# Mutating an antibody against a Deinococcus DUF4279 protein

The antibody covers a mixed surface on the DUF4279 domain-containing protein from Deinococcus. Helices present alanines, threonines, a valine, an arginine and a tryptophan, while neighboring loops are rich in aspartate and arginine.

Target sequence: MTEEAPENGTEPRLRVYLSIRGDFDPLAFSVTVGLSGDWTMRRGEHNPARGVPRCDAWAIEVAERHSYDVEAMVEELLMRLTGHEDRIAATVRAWDLDASLIIVAYWNIEESSSPALGLSTEQMACLARLGAVLDVDLYARCSDCK

Starting antibody variable domains: VH: EVQLQESGPSLVKPSQTLSLTCSVTGDSVTNQMWSWIRKFPGNKLEYMGYIKSDGSTKYHPSLKSRISITRDTSKNQYYLQLNSVTTEDTATYYCASSNNFVWGAGTTVTVSS VL: DIVLTQSPATLSVTPGDSVSLSCRASQSVYKNLHWYQQKSHESPRLLIKYSDERASGIPSRFSGSGSGTDFTLSINSVETEDFGMYFCQQGFLRLSTFGGGTKLEIK

Structure prediction before any mutation:
């Protein structure tokens, strides 16, 4: 559970995940789609570090790494979904859930530009098939900023 | 552990409204999807509808014009109202938690004049 | 609306026999299919959830299989306490539906 120190010239950092959110049992989602989430959340369950979640969630994640290559990390995520896409899409619709592909990027504004964001047409088609929106969280970091 | 108990009248006259209460213990009525299910004479089960954690509801199409499911978070209860009942609504009524596969003991309601 | 068709309607067996009960769905419910037992004057008792996961406290003589549209509940060596009604339920669509039931009775 050790947090890495990102200030040692290790920017940029990228993390990519598919998030399914709503009012549902995430374990039932795993069984229905045939793929276990990397993490889940239950509405109303207290987390001492994060409080009480306002919705349920199921997620598949490509862990944070030092990279500018968003397309490659998205490809790695989507390859994990191979064979499950239609079941995910059908379940998201049947249960009225929200699906998002989320890209989280950190970079040091004193050292570099933001990572370039680009997806292939094949990746965009896969997101559309899943019914997933794209959401990008950009965090510009500065050594003098707290 | 989640427990559910139904309460309400055992006899209702035709054309009246059937009103039942489900008392929930072991979890908050706002934390799950809660449902009403009935069993007719002859052992046929019908899923009547549900109320979700956010308070939204969905009902079996055949009941849609006469059913209402509501809740009271302060009492940790949820309710069934079925309007304009007929003898065909005679059944054992169950409240149930879909997330935990838990059913109440059931209450038998007879609709007759 | 997902229709579940259970067959046979009635099974007459001798204790010690092994039996299979069928549930077919009008469209795929994936593995979101559950089996219940109901004896006279009791609430339904969950036997199998998600097609093949035995519920807590259910004897190993009960097992389930299937995915998509065809599902089976199997009982190896029926015991006298097993007689009663058996229902399947789909949980894929939130307006759930039940099968018509199979009555397991002593012959």
């Amino acid at each position: 559970m050790t947090e890495e120190a990102p200030e040692n010239g290790t920017e940029p950092r990228l993390r990519v995940y598919l998030s399914i959110r709503g009012d549902f049992d995430p374990l039932a989602f795993s069984v229905t789609v045939g793929l276990s989430g990397d993490w889940t959340m239950r509405r109303g369950e207290h987390n001492p570090a994060r409080g009480v979640p306002r919705c349920d969630a199921w997620a598949i994640e490509v862990a944070e790494r030092h990279s500018y290559d968003v397309e490659a990390m998205v490809e790695e995520l989507l390859m994990r979904l191979t064979g499950h896409e239609d079941r995910i899409a059908a379940t998201v619709r049947a249960w009225d859930l929200d699906a998002s592909l989320i890209i989280v990027a950190y970079w040091n504004i004193e050292e570099s530009s933001s990572p370039a964001l680009g997806l292939s047409t094949e990746q965009m088609a896969c997101l559309a098939r899943l019914g997933a929106v794209l959401d990008v969280d950009l965090y510009a970091r500065c050594s003098d900023c707290k | 552990e989640v427990q559910l108990q139904e309460s309400g009248p055992s006899l209702v006259k035709p054309s009246q409204t059937l009103s039942l209460t489900c008392s929930v213990t072991g979890d908050s009525v706002t934390n799950q999807m809660w449902s009403w299910i009935r069993k007719f004479p002859g052992n046929k089960l019908e899923y009547m509808g549900y109320i979700k954690s956010d308070g939204s509801t969905k009902y079996h199409p055949s009941l849609k014009s006469r059913i209402s499911i509501t809740r009271d978070t302060s009492k940790n209860q949820y309710y069934l109202q079925l309007n304009s009942v007929t003898t065909e609504d005679t059944a054992t009524y169950y409240c149930a938690s879909s997330n935990n596969f838990v059913w109440g003991a059931g209450t038998t309601v007879t609709v007759s004049s | 609306d997902i229709v579940l068709t259970q067959s046979p309607a009635t099974l007459s067996v001798t204790p010690g026999d092994s039996v299979s009960l069928s549930c077919r769905a009008s469209q795929s419910v994936y593995k979101n299919l559950h089996w219940y037992q109901q004896k006279s004057h009791e609430s339904p008792r969950l036997l199998i959830k998600y097609s093949d996961e035995r519920a807590s406290g259910i004897p190993s003589r009960f097992s389930g299989s299937g995915s998509g549209t065809d599902f089976t509940l199997s009982i190896n060596s029926v015991e006298t306490e097993d007689f009663g009604m058996y229902f399947c339920q789909q949980g894929f669509l939130r307006l759930s539906t039940f099968g018509g039931g199979t009555k397991l009775e002593i012959k």

All structures and binding outcomes here are computer predictions, not measurements. Numbering is sequential along each chain, and each mutant is compared with the working design, the best one so far.

## Light-chain G to S at position 91

What does a small side chain do here in CDR-L3?

Predicted binding is stronger, and the mutation is kept. Glycine makes no steady target contact, and serine only grazes the target's W95. That hardly explains the gain, though serine may steady the loop.

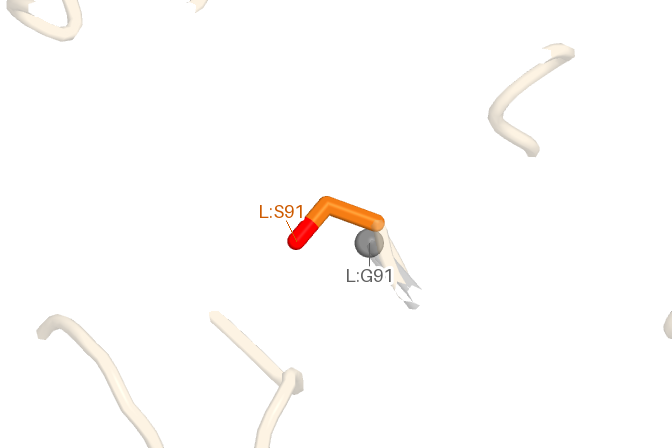
Light-chain G to S at position 91, with old side chains gray and new ones orange; target residues, blue in close-ups, are too distant to appear. Only one of the repeated predictions is pictured each time, with dashes for its possible hydrogen bonds; the description keeps to bonds found in a majority of the models.

## Heavy-chain D to T at position 54

Can threonine replace this CDR-H2 aspartate?

The calculation strongly disfavors it, so aspartate stays. Both residues merely brush the target's D23, leaving the penalty unexplained by contacts.

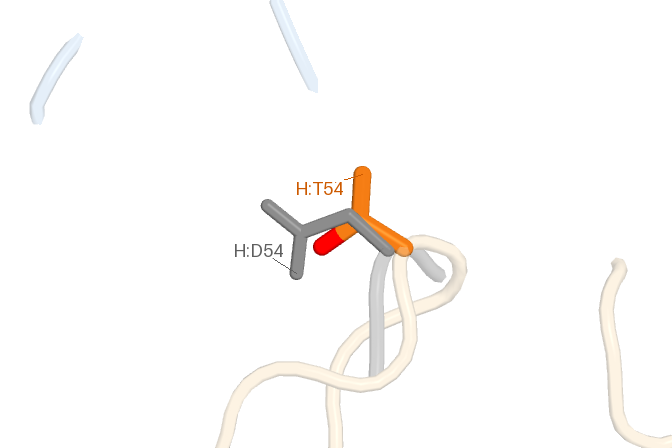
Heavy-chain D to T at position 54, with no target residue near enough to draw.

## Light-chain N to L at position 32

What happens when this CDR-L1 amide becomes nonpolar?

Predicted binding is much weaker, and the mutant is dropped. Asparagine hydrogen-bonds to the target's T32, whereas leucine rests against T32 and W95. The added packing apparently cannot make up for removing the threonine's polar partner.

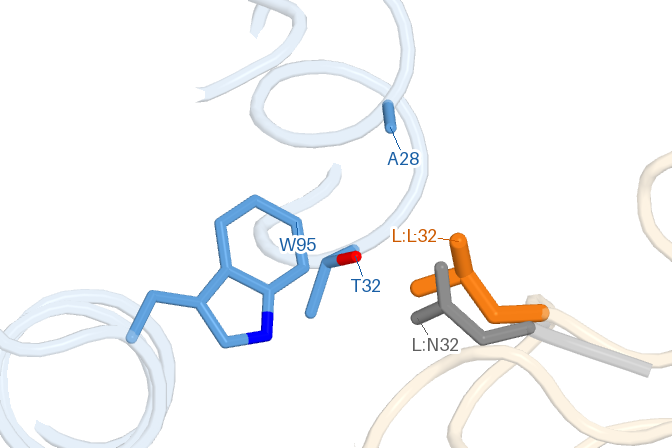
Light-chain N to L at position 32, with target A28, T32 and W95.

## Light-chain E to K at position 53 and L to I at position 93

How does a CDR-L2 charge reversal fare alongside a reshaped CDR-L3 side chain?

The predicted effect is positive, and both mutations join the working design. Glutamate skims the target's V31, and lysine skims both L27 and V31. Isoleucine gives up leucine's faint contact with target A94.

Elsewhere, light-chain Y50 gains a hydrogen bond to target D25 and packing against L27. The target's W95 gains packing from light-chain F92, while its backbone loses a hydrogen bond from light-chain R94. The benefit may be indirect, and neither mutation can be credited alone.

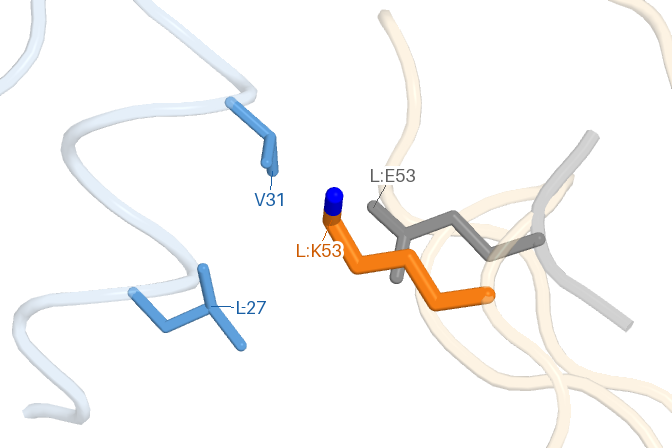
Light-chain E to K at position 53, with target L27 and V31.

## Light-chain Y to F at position 50 and F to Y at position 92

Does it matter which of these CDR-L2 and CDR-L3 rings carries a hydroxyl?

Predicted binding is about the same, so the working design stands. Light-chain F50 loses the hydrogen bond to target D25 but still covers L27, A28 and V31. Light-chain Y92 preserves the packing against target T32, T91, A94 and W95, and the backbone hydrogen bond to W95. The rings seem to matter more than the hydroxyl.

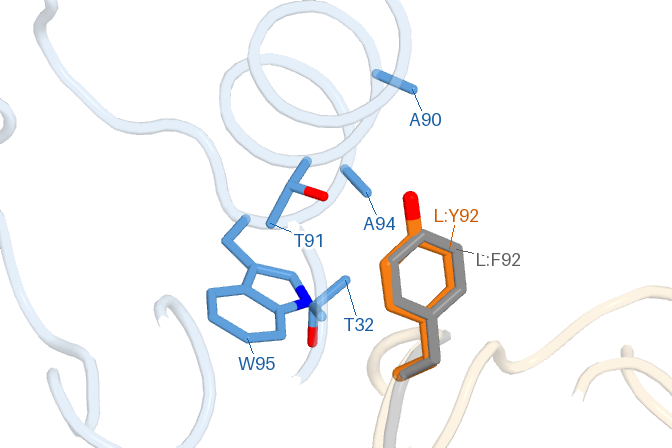
Light-chain F to Y at position 92, with target T32, A90, T91, A94 and W95.

## Light-chain F to D at position 92 and R to I at position 94

What if CDR-L3 gains an acid and loses a base?

The predicted effect is strongly negative, and neither is kept. Aspartate retains the backbone hydrogen bond to target W95 but none of the ring's packing. Isoleucine still lies against W95, but arginine's hydrogen bond to the target's D23 backbone gives way to a bond between backbones at A94.

Heavy-chain K52 gains a salt bridge to target D96, and light-chain Y50 loses its packing against target V31. A short acid probably suits the largely nonpolar helical patch poorly, though either mutation could contribute.

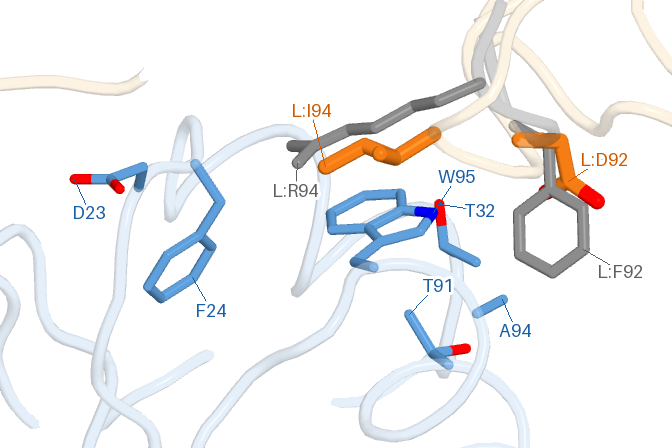
Light-chain F to D at position 92 and R to I at position 94, with target D23, T32, T91, A94 and W95.

## Heavy-chain N to F at position 99 and light-chain K to M at position 31

What comes of hydrophobic replacements in CDR-H3 and CDR-L1?

The calculation favors the pair, and both are carried forward. Where asparagine only grazes target D25 and R42, phenylalanine packs against both and F24. Methionine settles onto target V31, which lysine hardly reaches.

The heavy-chain N31 backbone gains a hydrogen bond to target R42, and light-chain F92 reaches target A90, although light-chain Y50 loses its bond to target D25 and packing against L27. Closer packing plausibly explains the gain, but this mutant cannot apportion it.

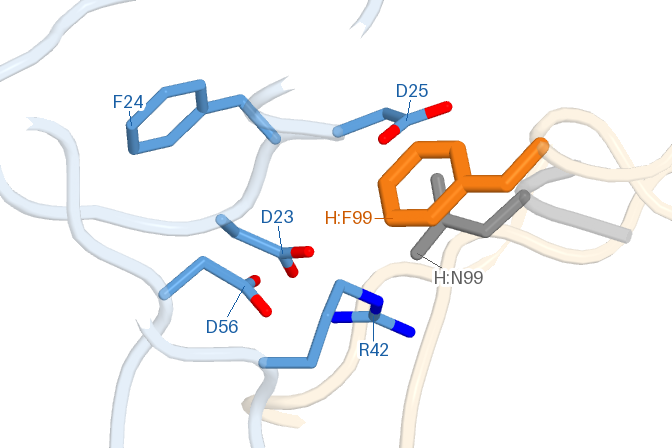
Heavy-chain N to F at position 99, with target F24, D25 and R42.

## Heavy-chain F to N at position 99

What if only the CDR-H3 mutation is reversed?

Predicted binding weakens, so phenylalanine stays. Its packing shrinks to faint contact with target D25 and R42. Hydrogen bonds from heavy-chain N31 to target R42 and heavy-chain S53 to target R43 also disappear. This isolates a contribution from the ring, which may help seat its neighbors against the target's loops.

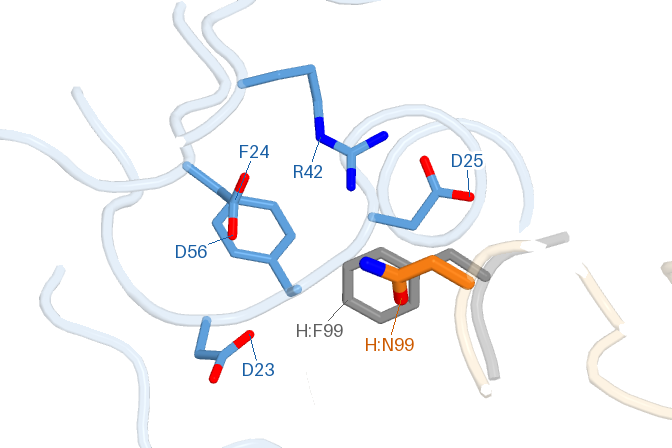
Heavy-chain F to N at position 99, with target F24, D25 and R42.

## Heavy-chain F to G at position 99 and light-chain S to Q at position 91

Can CDR-H3 shed a side chain while CDR-L3 takes a longer one?

This mutant is disfavored by the calculation and set aside. Glycine loses the ring's contacts with target F24, D25 and R42, while glutamine, like serine, only brushes W95. Light-chain Y50 regains its bond to target D25, but heavy-chain N31 loses its bond to target R42. The missing ring is a likely cause; glutamine's share is unknown.

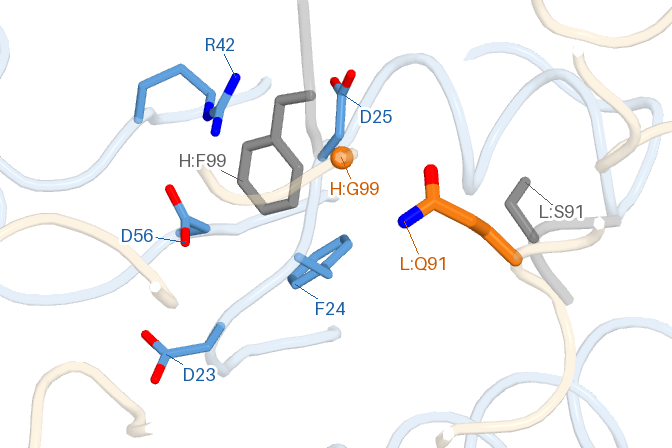
Heavy-chain F to G at position 99 and light-chain S to Q at position 91, with target F24, D25 and R42.

## Heavy-chain N to Y at position 31 and light-chain Y to F at position 50

What follows from adding a ring to CDR-H1 and removing a hydroxyl from CDR-L2?

The predicted effect is roughly neutral, and neither is adopted. Heavy-chain Y31 keeps the backbone bond to target R42 and adds packing against R43 and G44. Light-chain F50 covers target A28 and V31 as tyrosine does. Extra contact need not mean stronger predicted binding.

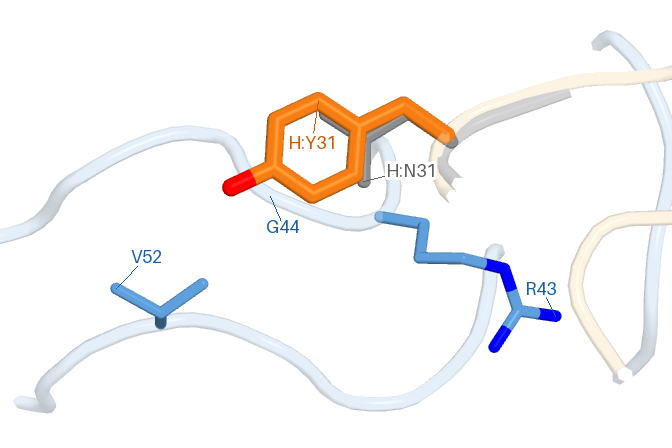
Heavy-chain N to Y at position 31, with target R43, G44 and V52.

## Heavy-chain S to K at position 53 and light-chain Y to F at position 50

How does the same CDR-L2 mutation fare with a lysine in CDR-H2?

Predicted binding is weaker, and the working design is unchanged. Serine's side chain hydrogen-bonds to target D23 and R43. Lysine bonds to them only through its backbone, packs against both and D56, and forms a salt bridge with D56. Meanwhile, target R42 loses its bond from heavy-chain N31 and packing from heavy-chain F99.

Since light-chain F50 appears in two neutral mutants, suspicion falls on lysine, which may be too long here, although it is not tested alone.

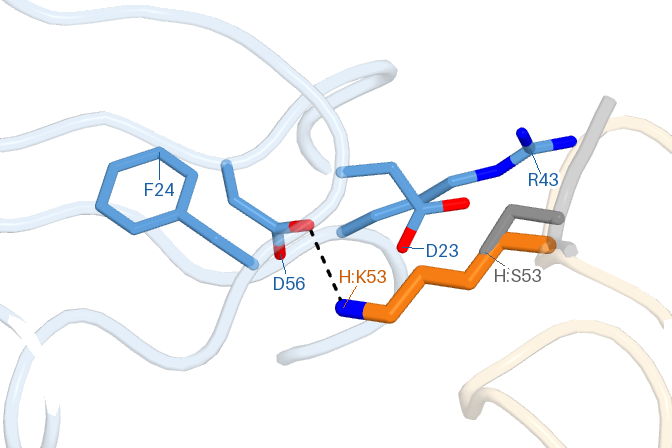
Heavy-chain S to K at position 53, with target D23, F24, R43 and D56.

## Heavy-chain F to N at position 99 and light-chain S to G at position 91

What if both positions return to their starting residues?

The calculation strongly disfavors this, and both reversions are discarded. Asparagine again trades the ring's packing for faint contact with target D25 and R42, and heavy-chain N31 loses its bond to R42. Serine and glycine both just graze target W95. The penalty exceeds that of asparagine alone, suggesting a role for light-chain S91 that contacts do not reveal.

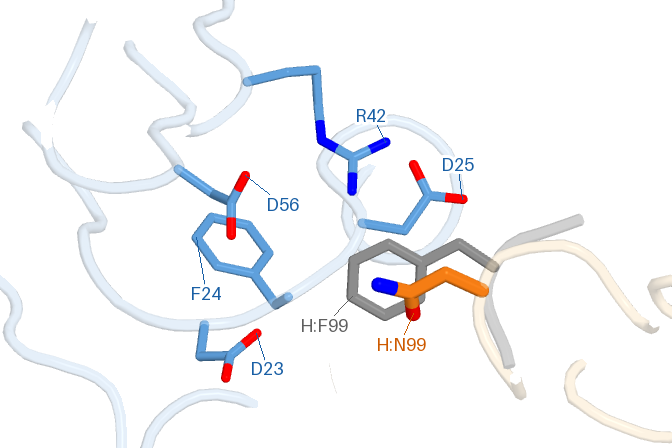
Heavy-chain F to N at position 99, with target F24, D25 and R42.

## Light-chain Y to N at position 30 and Y to S at position 50

Can small polar residues stand in for these CDR-L1 and CDR-L2 tyrosines?

The predicted effect is negative, so both tyrosines remain. Asparagine keeps the packing against target T32 but loses R87. Serine only skims target V31, where tyrosine covers A28 and V31. Shorter side chains probably leave the helices less well covered, though the two losses cannot be separated.

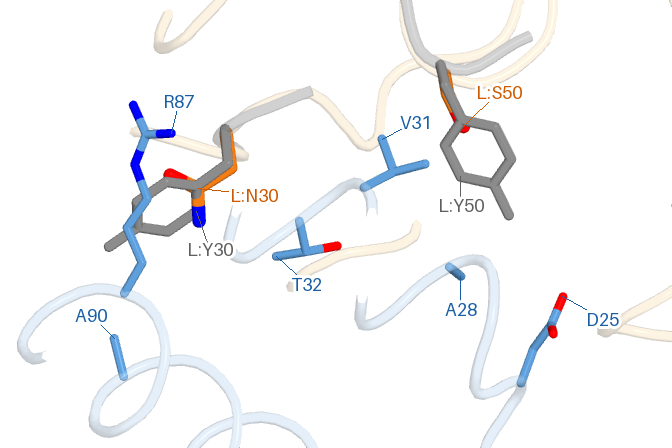
Light-chain Y to N at position 30 and Y to S at position 50, with target A28, V31, T32 and R87.

## Heavy-chain N to Y at position 31 and light-chain F to I at position 92

What happens when CDR-H1 gains a ring and CDR-L3 gives one up?

Predicted binding is far weaker, and the mutant is dropped. Isoleucine keeps the backbone bond to target W95 and packing against T32, but no longer covers A90, T91, A94 or W95. Tyrosine exchanges the backbone bond to target R42 for packing against R43 and D56 and a hydrogen bond to D56.

Among other shifts, heavy-chain S53 lets go of target R43, and heavy-chain K52 gains a salt bridge to target D96. Heavy-chain Y31 is tolerated in an earlier pair, so the lost ring is the likelier cause.

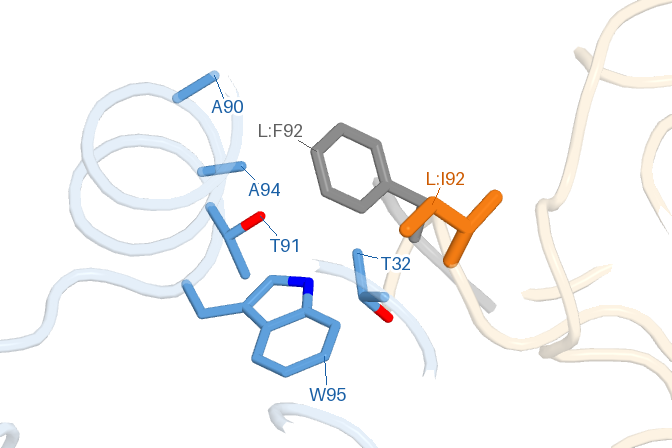
Light-chain F to I at position 92, with target T32, A90, T91, A94 and W95.

## Heavy-chain F to N at position 99 and light-chain I to D at position 93

How does the CDR-H3 reversion combine with an acid in CDR-L3?

The pair is disfavored by the calculation and not retained. The ring's packing against target F24, D25 and R42 goes, as does the bond from heavy-chain N31 to R42. Aspartate loses isoleucine's marginal contact with target A94. The outcome resembles the reversion alone, so the acid may matter little.

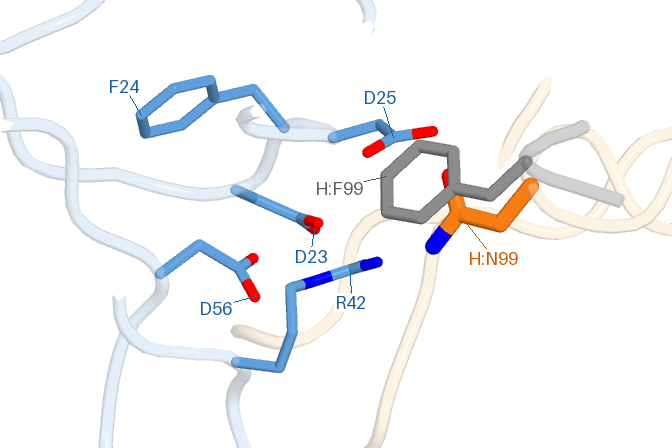
Heavy-chain F to N at position 99, with target F24, D25 and R42.

## Light-chain F to L at position 92 and R to Y at position 94

Can the aromatic ring sit two places further along CDR-L3?

The predicted effect is large and negative, so neither is kept. Leucine holds only the backbone bond to target W95. Tyrosine makes no steady contact, forfeiting arginine's bond to the target's D23 backbone and its packing against W95. Heavy-chain N31 also loses its bond to target R42. New contacts elsewhere, including light-chain Y50 bonding to target D25, apparently cannot compensate.

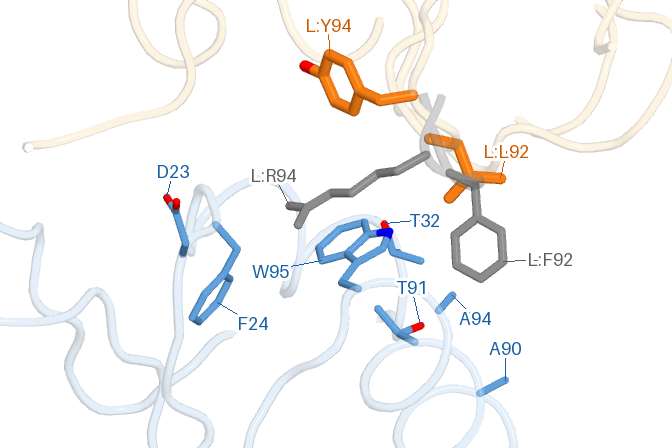
Light-chain F to L at position 92 and R to Y at position 94, with target D23, T32, T91, A94 and W95.

## What does this target want from a binder?

The best design overall combines heavy-chain N to F at position 99 with four light-chain mutations: K to M at position 31, E to K at position 53, G to S at position 91 and L to I at position 93. Its predicted binding is much stronger than the starting antibody's, and its interface is modelled with confidence.

Final sequences: VH: EVQLQESGPSLVKPSQTLSLTCSVTGDSVTNQMWSWIRKFPGNKLEYMGYIKSDGSTKYHPSLKSRISITRDTSKNQYYLQLNSVTTEDTATYYCASSFNFVWGAGTTVTVSS VL: DIVLTQSPATLSVTPGDSVSLSCRASQSVYMNLHWYQQKSHESPRLLIKYSDKRASGIPSRFSGSGSGTDFTLSINSVETEDFGMYFCQQSFIRLSTFGGGTKLEIK

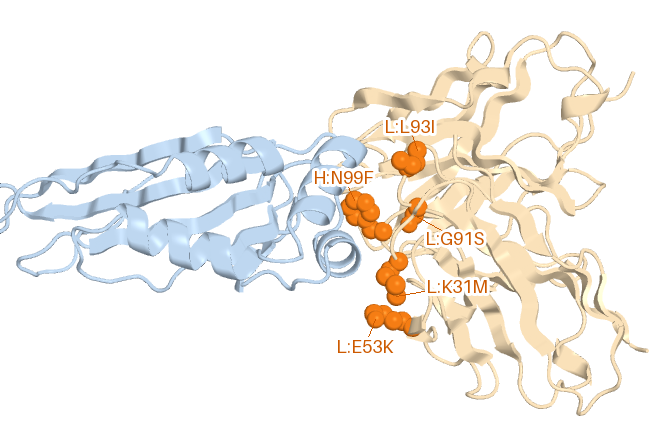
The final complex, with the target pale blue, the antibody pale orange and side chains that differ from the start as orange spheres.

On the helices, the predictions favor broad aromatic cover. Light-chain position 92 spans target T32, A90, T91, A94 and W95, and light-chain position 50 covers target A28 and V31; F or Y appears acceptable at each. Light-chain Y30 and M31 extend that cover, while polar light-chain N32 hydrogen-bonds to target T32.

On the loops, they favor a ring at heavy-chain position 99 against target F24, D25 and R42, and small, hydrogen-bonding heavy-chain S53 beside target D23 and R43. Light-chain R94 links the two regions through target D23 and W95. Light-chain S91 and heavy-chain D54 are preferred despite making little contact.

The predictions argue against replacing the interface rings with smaller or aliphatic residues, and against trading side-chain hydrogen bonds at light-chain N32 or heavy-chain S53 for bulk, even when new packing or a salt bridge appears in return.